A tyrosine on a beta strand of ketosteroid isomerase, from an unclassified Halobacteriales archaeon, offers a binder both a flat ring to lean on and a hydroxyl to bond with. It belongs to a site made of strands and nearby loops, approached here by a helical minibinder of 87 residues. Every structure and binding effect described here is computed, and none is measured.

The target sequence, possibly one domain of the protein, is: MDRRDTVERYYRYIDADEYEPLRALLAPEFVHDRSDMRLDGRAAFVAFMRDERPDTETSHELTTLYEADTAIAAEGTLRRVSGDMMFSFVDTFRFDGDVVRALTTYTHSG

The starting binder is: MSIEEQIKMYAKIKAKIVFELGLNEKLFVKNALQLLKEQYGFTDEDLKKVEKRFRKIFKALKSGKLDVSDLEIDKEEEKKMLPVFFN

Modelled complex:
């Protein structure tokens, strides 16, 4: 599975509430860093995404993927399934082999 | 958040990402400006400000005059950019 496909699956599984496939994309020591929190560990991250998100009816709309040697930056917007725009983001995916080891989320609203 | 504050934060975040990941700077500028114009309604004047700030920051990072660790995104200011439902 190439890294672009992994990134696209990451968003698809989140939007479809498919947490076991999501878990399979991530390294055991996966870290998610974002403006309001840091989640250390794949288990903690997946549990948060399954049980603690305020709104799970979302659509991640990617506009551009930027590939580097061991990383991908994904730029897009997050919308509710209602169509309401929540915010724009850039996610930086750092890989260990074929799995994601770290993700940093940067947001922009306007 | 005012348009001037958005310009400053956007330019800083984009420069940090491009530098840290080694992305194509020219592709970043092209896509970033187009997004701001089409989705956020930035004026041509605002786009010029974003591009100017981005290039200044990126040049300083490449020359070593600015350390990327000193360009840390203030998480408290970034939180102001989050939608209300995340408060």

That tyrosine is the target's Tyr106, which meets the binder's first helix. The second helix reaches the target's Tyr66, and the fourth lies along its Ser35 and Asp36. All mutations are in the binder, and each design is made from and compared with the running best, initially the starting sequence.

What happens with Ile17His and Glu78Gln? Predicted affinity is much lower, and the model finds no reliable placement for the binder. In the starting design, Ile17 rests on the target's Val90, Thr92 and Tyr106, and Glu78 on its Ser35. A polar imidazole may suit that largely nonpolar first patch poorly, though the mutations are not tested separately.

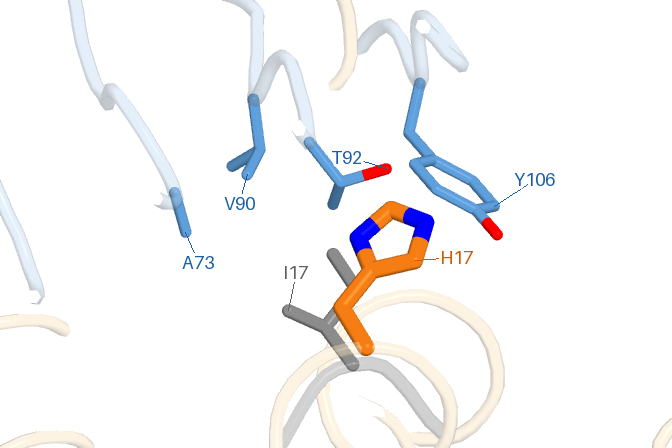
Ile17His, overlaid on the earlier pose near target Val90, Thr92 and Tyr106, with the old side chain gray, the new one orange and target residues blue. The close-ups each come from a single predicted structure, whose polar contacts are dashed; the text follows the consensus of the predictions, so the two can differ.

How do Gln6Arg and Lys75Glu fare? Predicted binding is essentially unchanged. Binder position 6 stays at the fringe of the interface. Reversing the charge at 75 removes a salt bridge to the target's Asp33, while the backbone of binder residues 82 and 85 gains hydrogen bonds to the target's Arg34, perhaps in compensation. The starting design remains the running best.

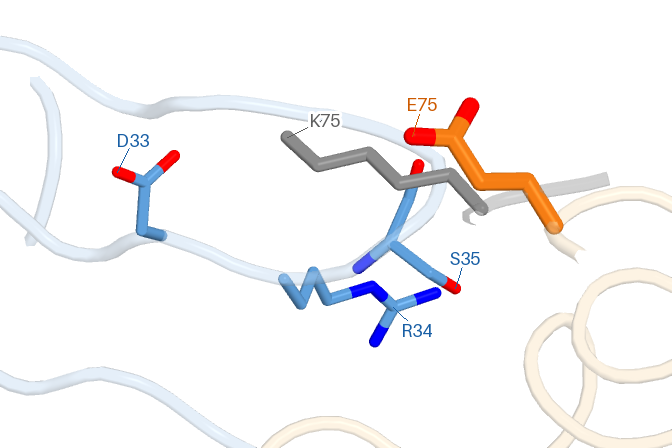
Lys75Glu beside target Asp33, Arg34 and Ser35.

What do Leu21Val and Tyr40Ile do? They are predicted to diminish binding, and the docking becomes uncertain. The binder's Leu21 covers the target's Ala71, Ala73 and Thr92, while its Tyr40 bonds to the target's Ser88 and lies against His108 through Gly110. Valine has less reach, and isoleucine lacks both ring and hydroxyl, so either could be responsible.

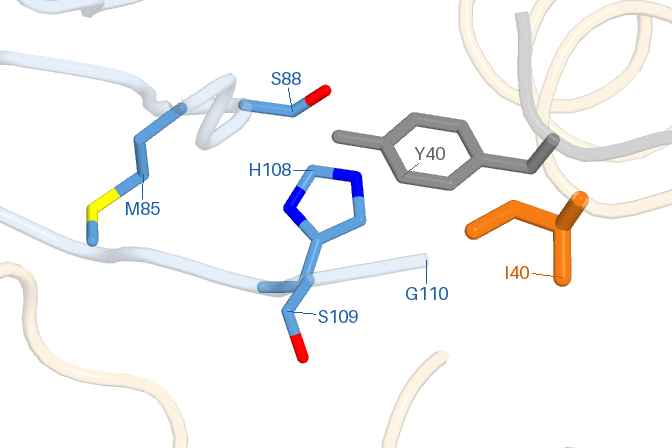
Tyr40Ile with target Ser88, His108, Ser109 and Gly110.

And Leu27Gly with Met81Phe? The predicted effect is negative, with no dependable pose. Glycine removes the side chain that touches the target's Tyr66 and may loosen the second helix. Phenylalanine puts a rigid ring where flexible Met81, on the fourth helix, meets the target's His108.

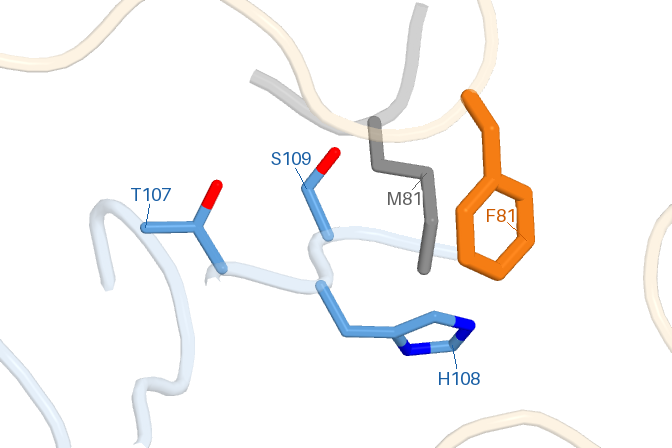
Met81Phe near target Thr107, His108 and Ser109.

What comes of Lys14Met, Ile17Leu and Phe85Leu? Predicted affinity is lower, and the binder's position is unresolved. Methionine cannot keep Lys14's salt bridge to the target's Glu75, leucine changes the branching against the target's Val90, and the binder's tail loses the ring that touches the target's Pro54. The cost cannot be assigned to any one of them.

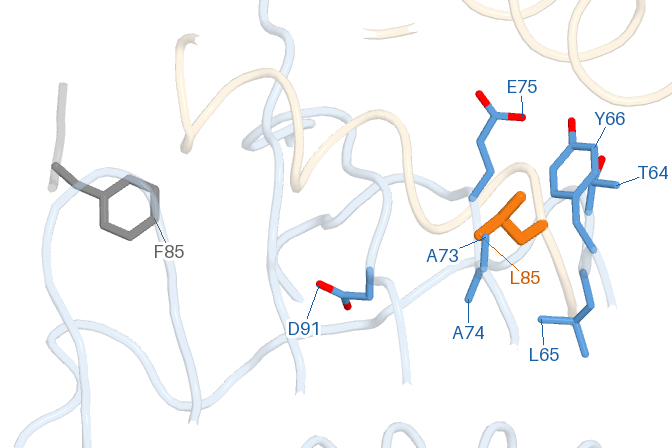
Phe85Leu, overlaid on the earlier pose, with target Tyr66, Ala73 and Glu75.

How does the binder respond to Lys16Glu and Glu78Asp? The pair is predicted to diminish binding, again without a trustworthy complex. Lys16 only grazes the target's Tyr106, but an added negative charge may be unwelcome against this acidic protein. Aspartate also shortens the side chain that reaches the target's Ser35.

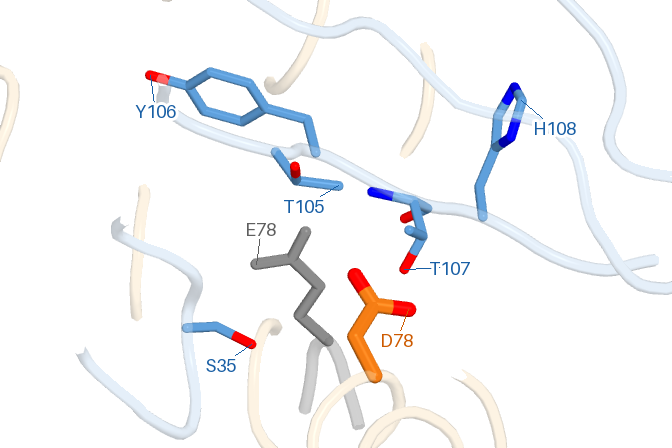
Glu78Asp near target Ser35, Tyr106 and Thr107.

What about Glu78Gln with Met81Gln? Predicted affinity is higher, and this becomes the running best. Gln78 stays against the target's Ser35 and adds a hydrogen bond to the backbone of its Thr107. Gln81 trades methionine's contact with the target's His108 for bonds to the side chain and backbone of Ser109. Amides can donate hydrogen bonds, which plausibly suits these exposed polar groups. The reappearance of Glu78Gln also points to His17 as the likelier problem in the first design.

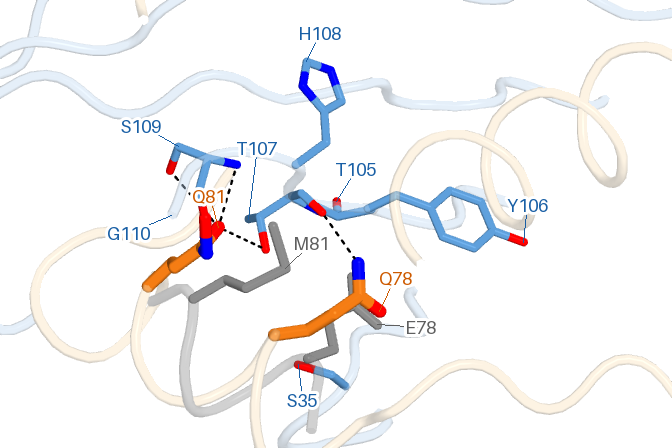
Met81Gln and Glu78Gln with target Ser35, Thr107 and Ser109.

Where do Tyr10Lys and Gln81Leu lead? The predicted effect is strongly negative, and no convincing binding mode emerges. Lysine removes the first-helix ring that rests on the target's His108, and leucine cannot reproduce glutamine's side-chain bonds to its Ser109. Both losses may matter.

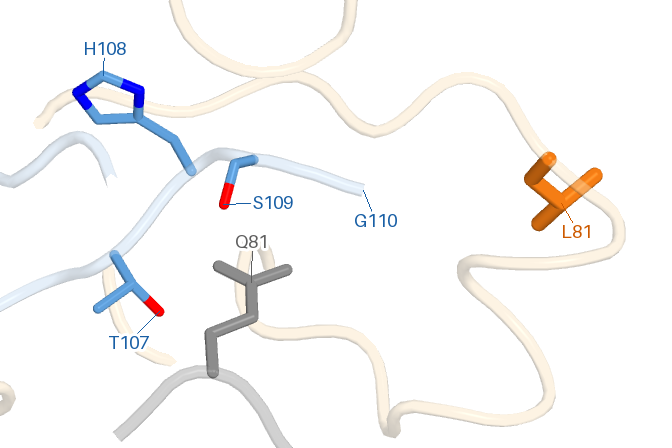
Gln81Leu, overlaid on the earlier pose, near target His108 and Ser109.

What is the effect of Leu27Trp and Gln78Met? Predicted affinity is lower. Tryptophan makes fuller contact with the target's Tyr66, and methionine touches its Ser35 and Tyr106, but the bond to its Thr107 backbone disappears. The added packing apparently does not make up for what is lost.

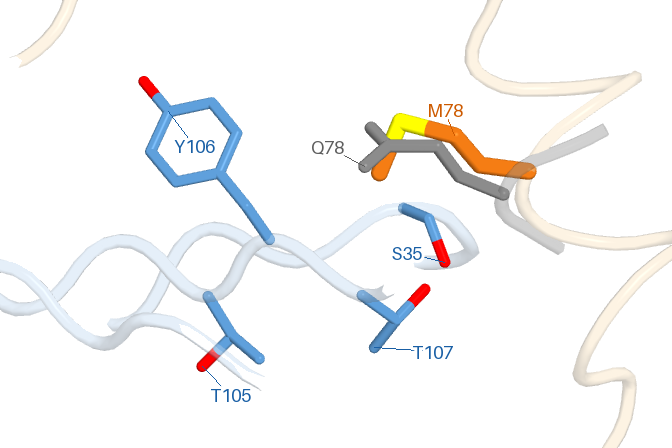
Gln78Met with target Ser35, Tyr106 and Thr107.

How do Gln6Arg, Ala32Ser and Lys79Arg perform together? They are predicted to boost binding, and all are carried forward. Arg6 settles against the target's Gly110, and the binder's Arg79 stays on the target's Asp36 while leaving Ser35. On the second helix, Ser32 supplies a hydroxyl that bonds to the target's Glu75, whose salt bridge with binder Lys14 is lost. That new bond is a plausible contributor, though it is not isolated.

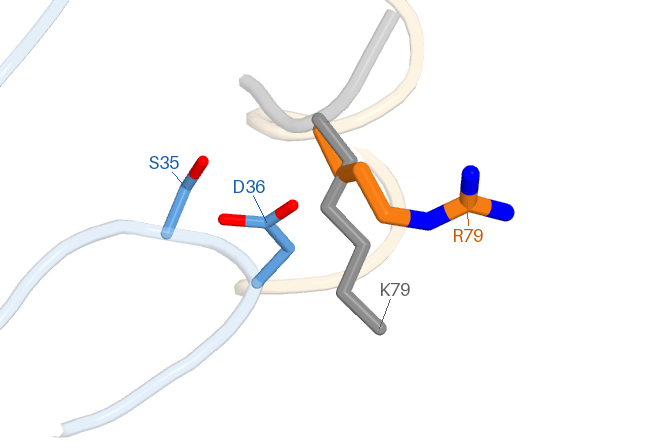
Lys79Arg beside target Ser35 and Asp36.

What does Lys14Tyr do alone? The predicted effect is positive, giving a new running best. Lysine, now without its salt bridge, merely brushes the target's His108, whereas tyrosine hydrogen-bonds to it. The gain belongs to this mutation, probably because the ring holds a hydroxyl within reach of the imidazole, and it comes despite binder Tyr40 losing a bond to the target's Ser88.

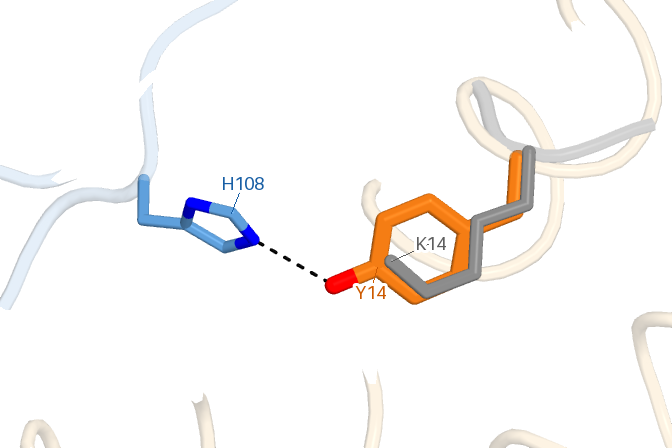
Lys14Tyr with target His108.

What follows from Ile17Val and Phe28Met? The pair is predicted to boost binding and joins the running best. Val17 keeps the target's Val90, Thr92 and Tyr106 as neighbors, and Met28 keeps its Tyr66 and Val90. Elsewhere, binder Gln39 switches its hydrogen bond from the target's Thr77 to the target's Arg79. Smaller or more flexible side chains may let the helices seat better, but their unchanged partners leave the gain unexplained.

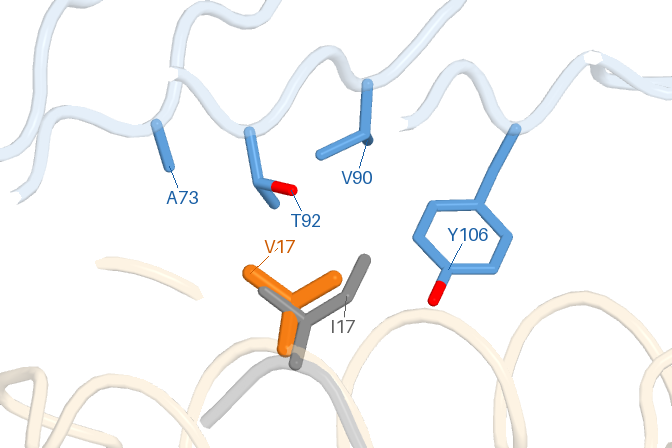
Ile17Val against target Val90, Thr92 and Tyr106.

How do Ile13Thr, Leu23Tyr and Val84Ala turn out? Predicted affinity is far lower. Thr13 keeps isoleucine's contacts with the target's Val90 and Tyr106 and adds a bond to its His108, but binder Tyr14 loses hold of that histidine. Tyr23 extends from the target's Tyr66 to Glu67, and binder position 84 stays peripheral. A polar group at 13 may disrupt the arrangement around the histidine, although the other mutations could contribute.

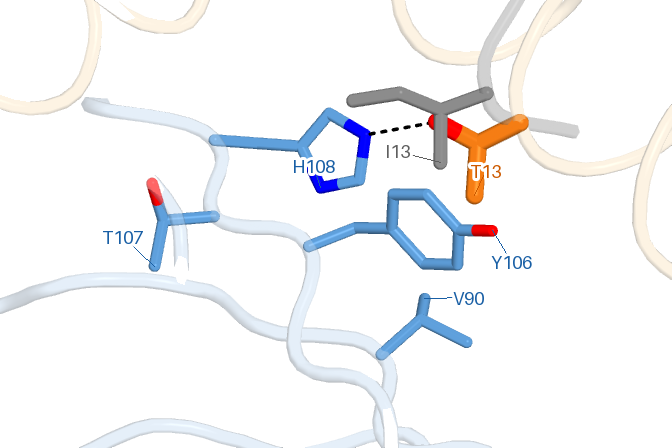
Ile13Thr with target Val90, Tyr106 and His108.

What happens in the tail with Phe85Met and Phe86Tyr? The predicted effect is neutral, so the running best stands. Met85 retains the target's Pro54 and adds its Phe48, while Tyr86 moves from the target's Asp36 to its Pro54, Asp55 and Met86. The tail seems to have several comparable resting places.

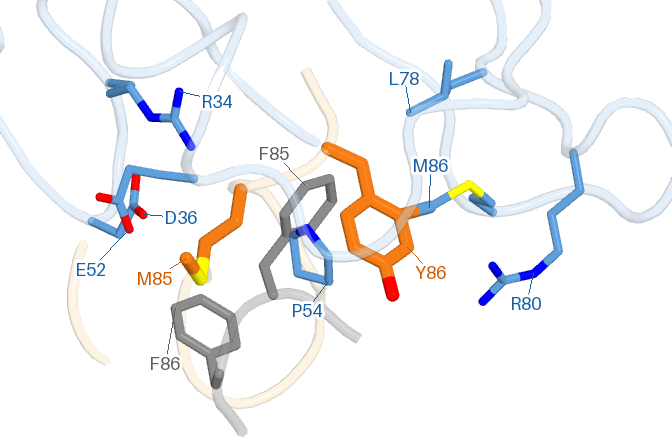
Phe86Tyr and Phe85Met, with the old binder overlaid on the new pose, near target Asp36, Pro54 and Met86.

And Pro83Glu with Val84Leu? Predicted affinity stays about level, and neither is kept. Both loop positions only skim the target before and after, ending up near its Pro54, which probably explains the tolerance.

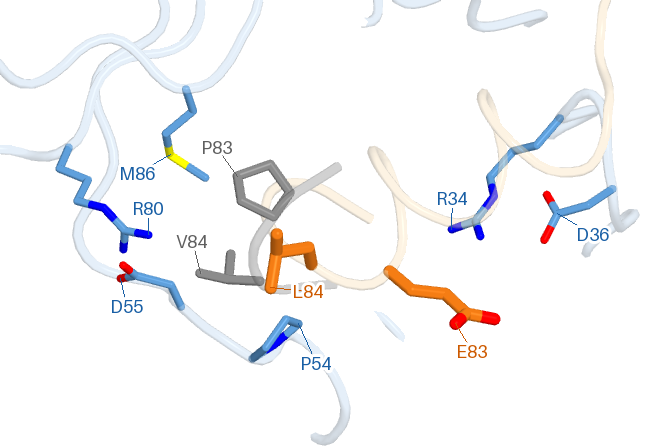
Val84Leu and Pro83Glu near target Asp36, Pro54 and Met86.

What do Lys16Arg and Arg79Gln bring? They are predicted to diminish binding, even though Arg16 adds a hydrogen bond to its contact with the target's Tyr106. Binder Gln79 still touches the target's Asp36, but without a positive charge. Weaker attraction to that aspartate is a possible cause.

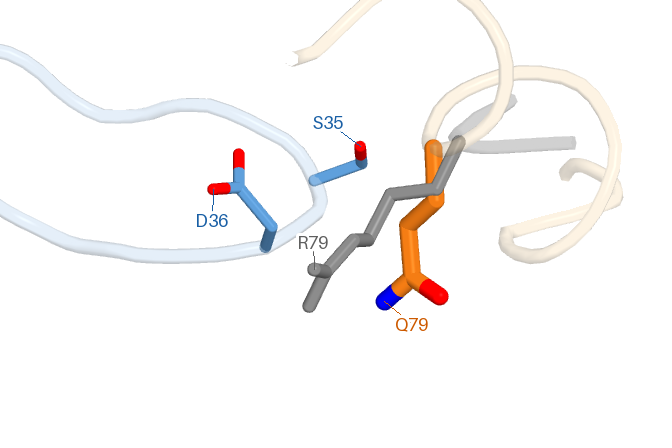
Arg79Gln beside target Ser35 and Asp36.

What does Leu27Lys do? Predicted binding hardly changes, and the running best stays. Lysine lies against the target's Tyr66 as leucine does, presumably using its hydrocarbon stem.

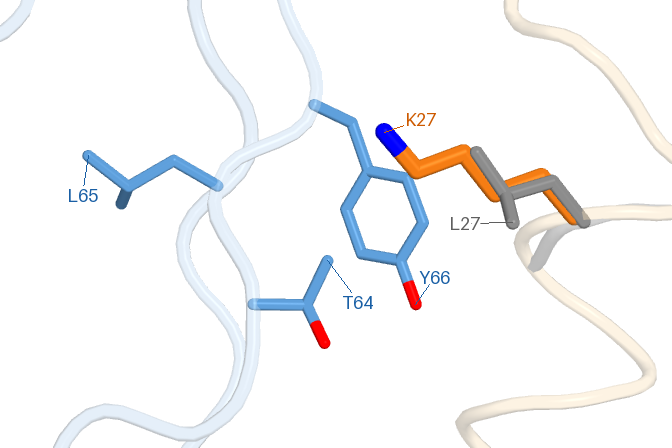
Leu27Lys with target Thr64, Leu65 and Tyr66.

The best design overall carries Gln6Arg, Lys14Tyr, Ile17Val, Phe28Met, Ala32Ser, Glu78Gln, Lys79Arg and Met81Gln. Its predicted affinity is far higher than at the start, and its interface is modelled with confidence.

Its sequence is: MSIEERIKMYAKIYAKVVFELGLNEKLMVKNSLQLLKEQYGFTDEDLKKVEKRFRKIFKALKSGKLDVSDLEIDKEEQRKQLPVFFN

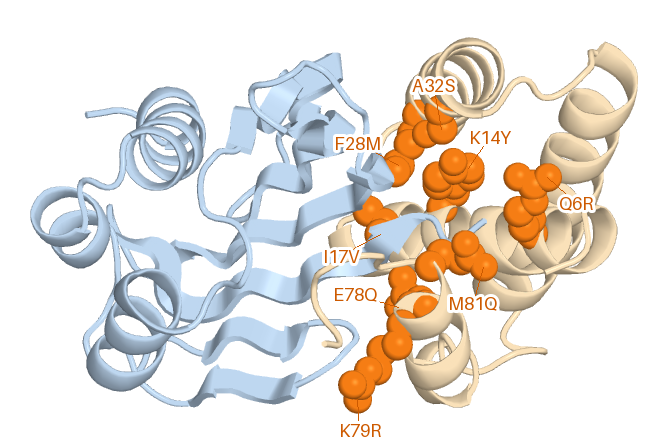
The final complex, with the target pale blue, the binder pale orange and side chains that differ from the start as orange spheres.

The predictions favor a binder that covers the target's strands with nonpolar side chains: Ile13 and Val17 over target Val90 and Tyr106, Leu21 over target Ala71, Ala73 and Thr92, and Met28 by target Tyr66. Around the target's His108 they favor tyrosines at binder positions 10, 14 and 40, with the evidence clearest for 14. The polar margins appear to want a small hydroxyl at binder position 32 for target Glu75, glutamines at 78 and 81 for target Thr107 and Ser109, and a positive charge at 79 beside target Asp36. Position 27 accepts leucine or lysine, and the tail tolerates several changes.

Since most mutations come in groups, the warnings are tentative. The predictions disfavor polar side chains at binder positions 13 and 17, shortening at 21, loss of the rings at 10 and 40, and replacing the glutamines at 78 and 81 with hydrophobic residues. They also favor preserving the bonds to the target's Thr107 and His108 over adding contacts at their expense.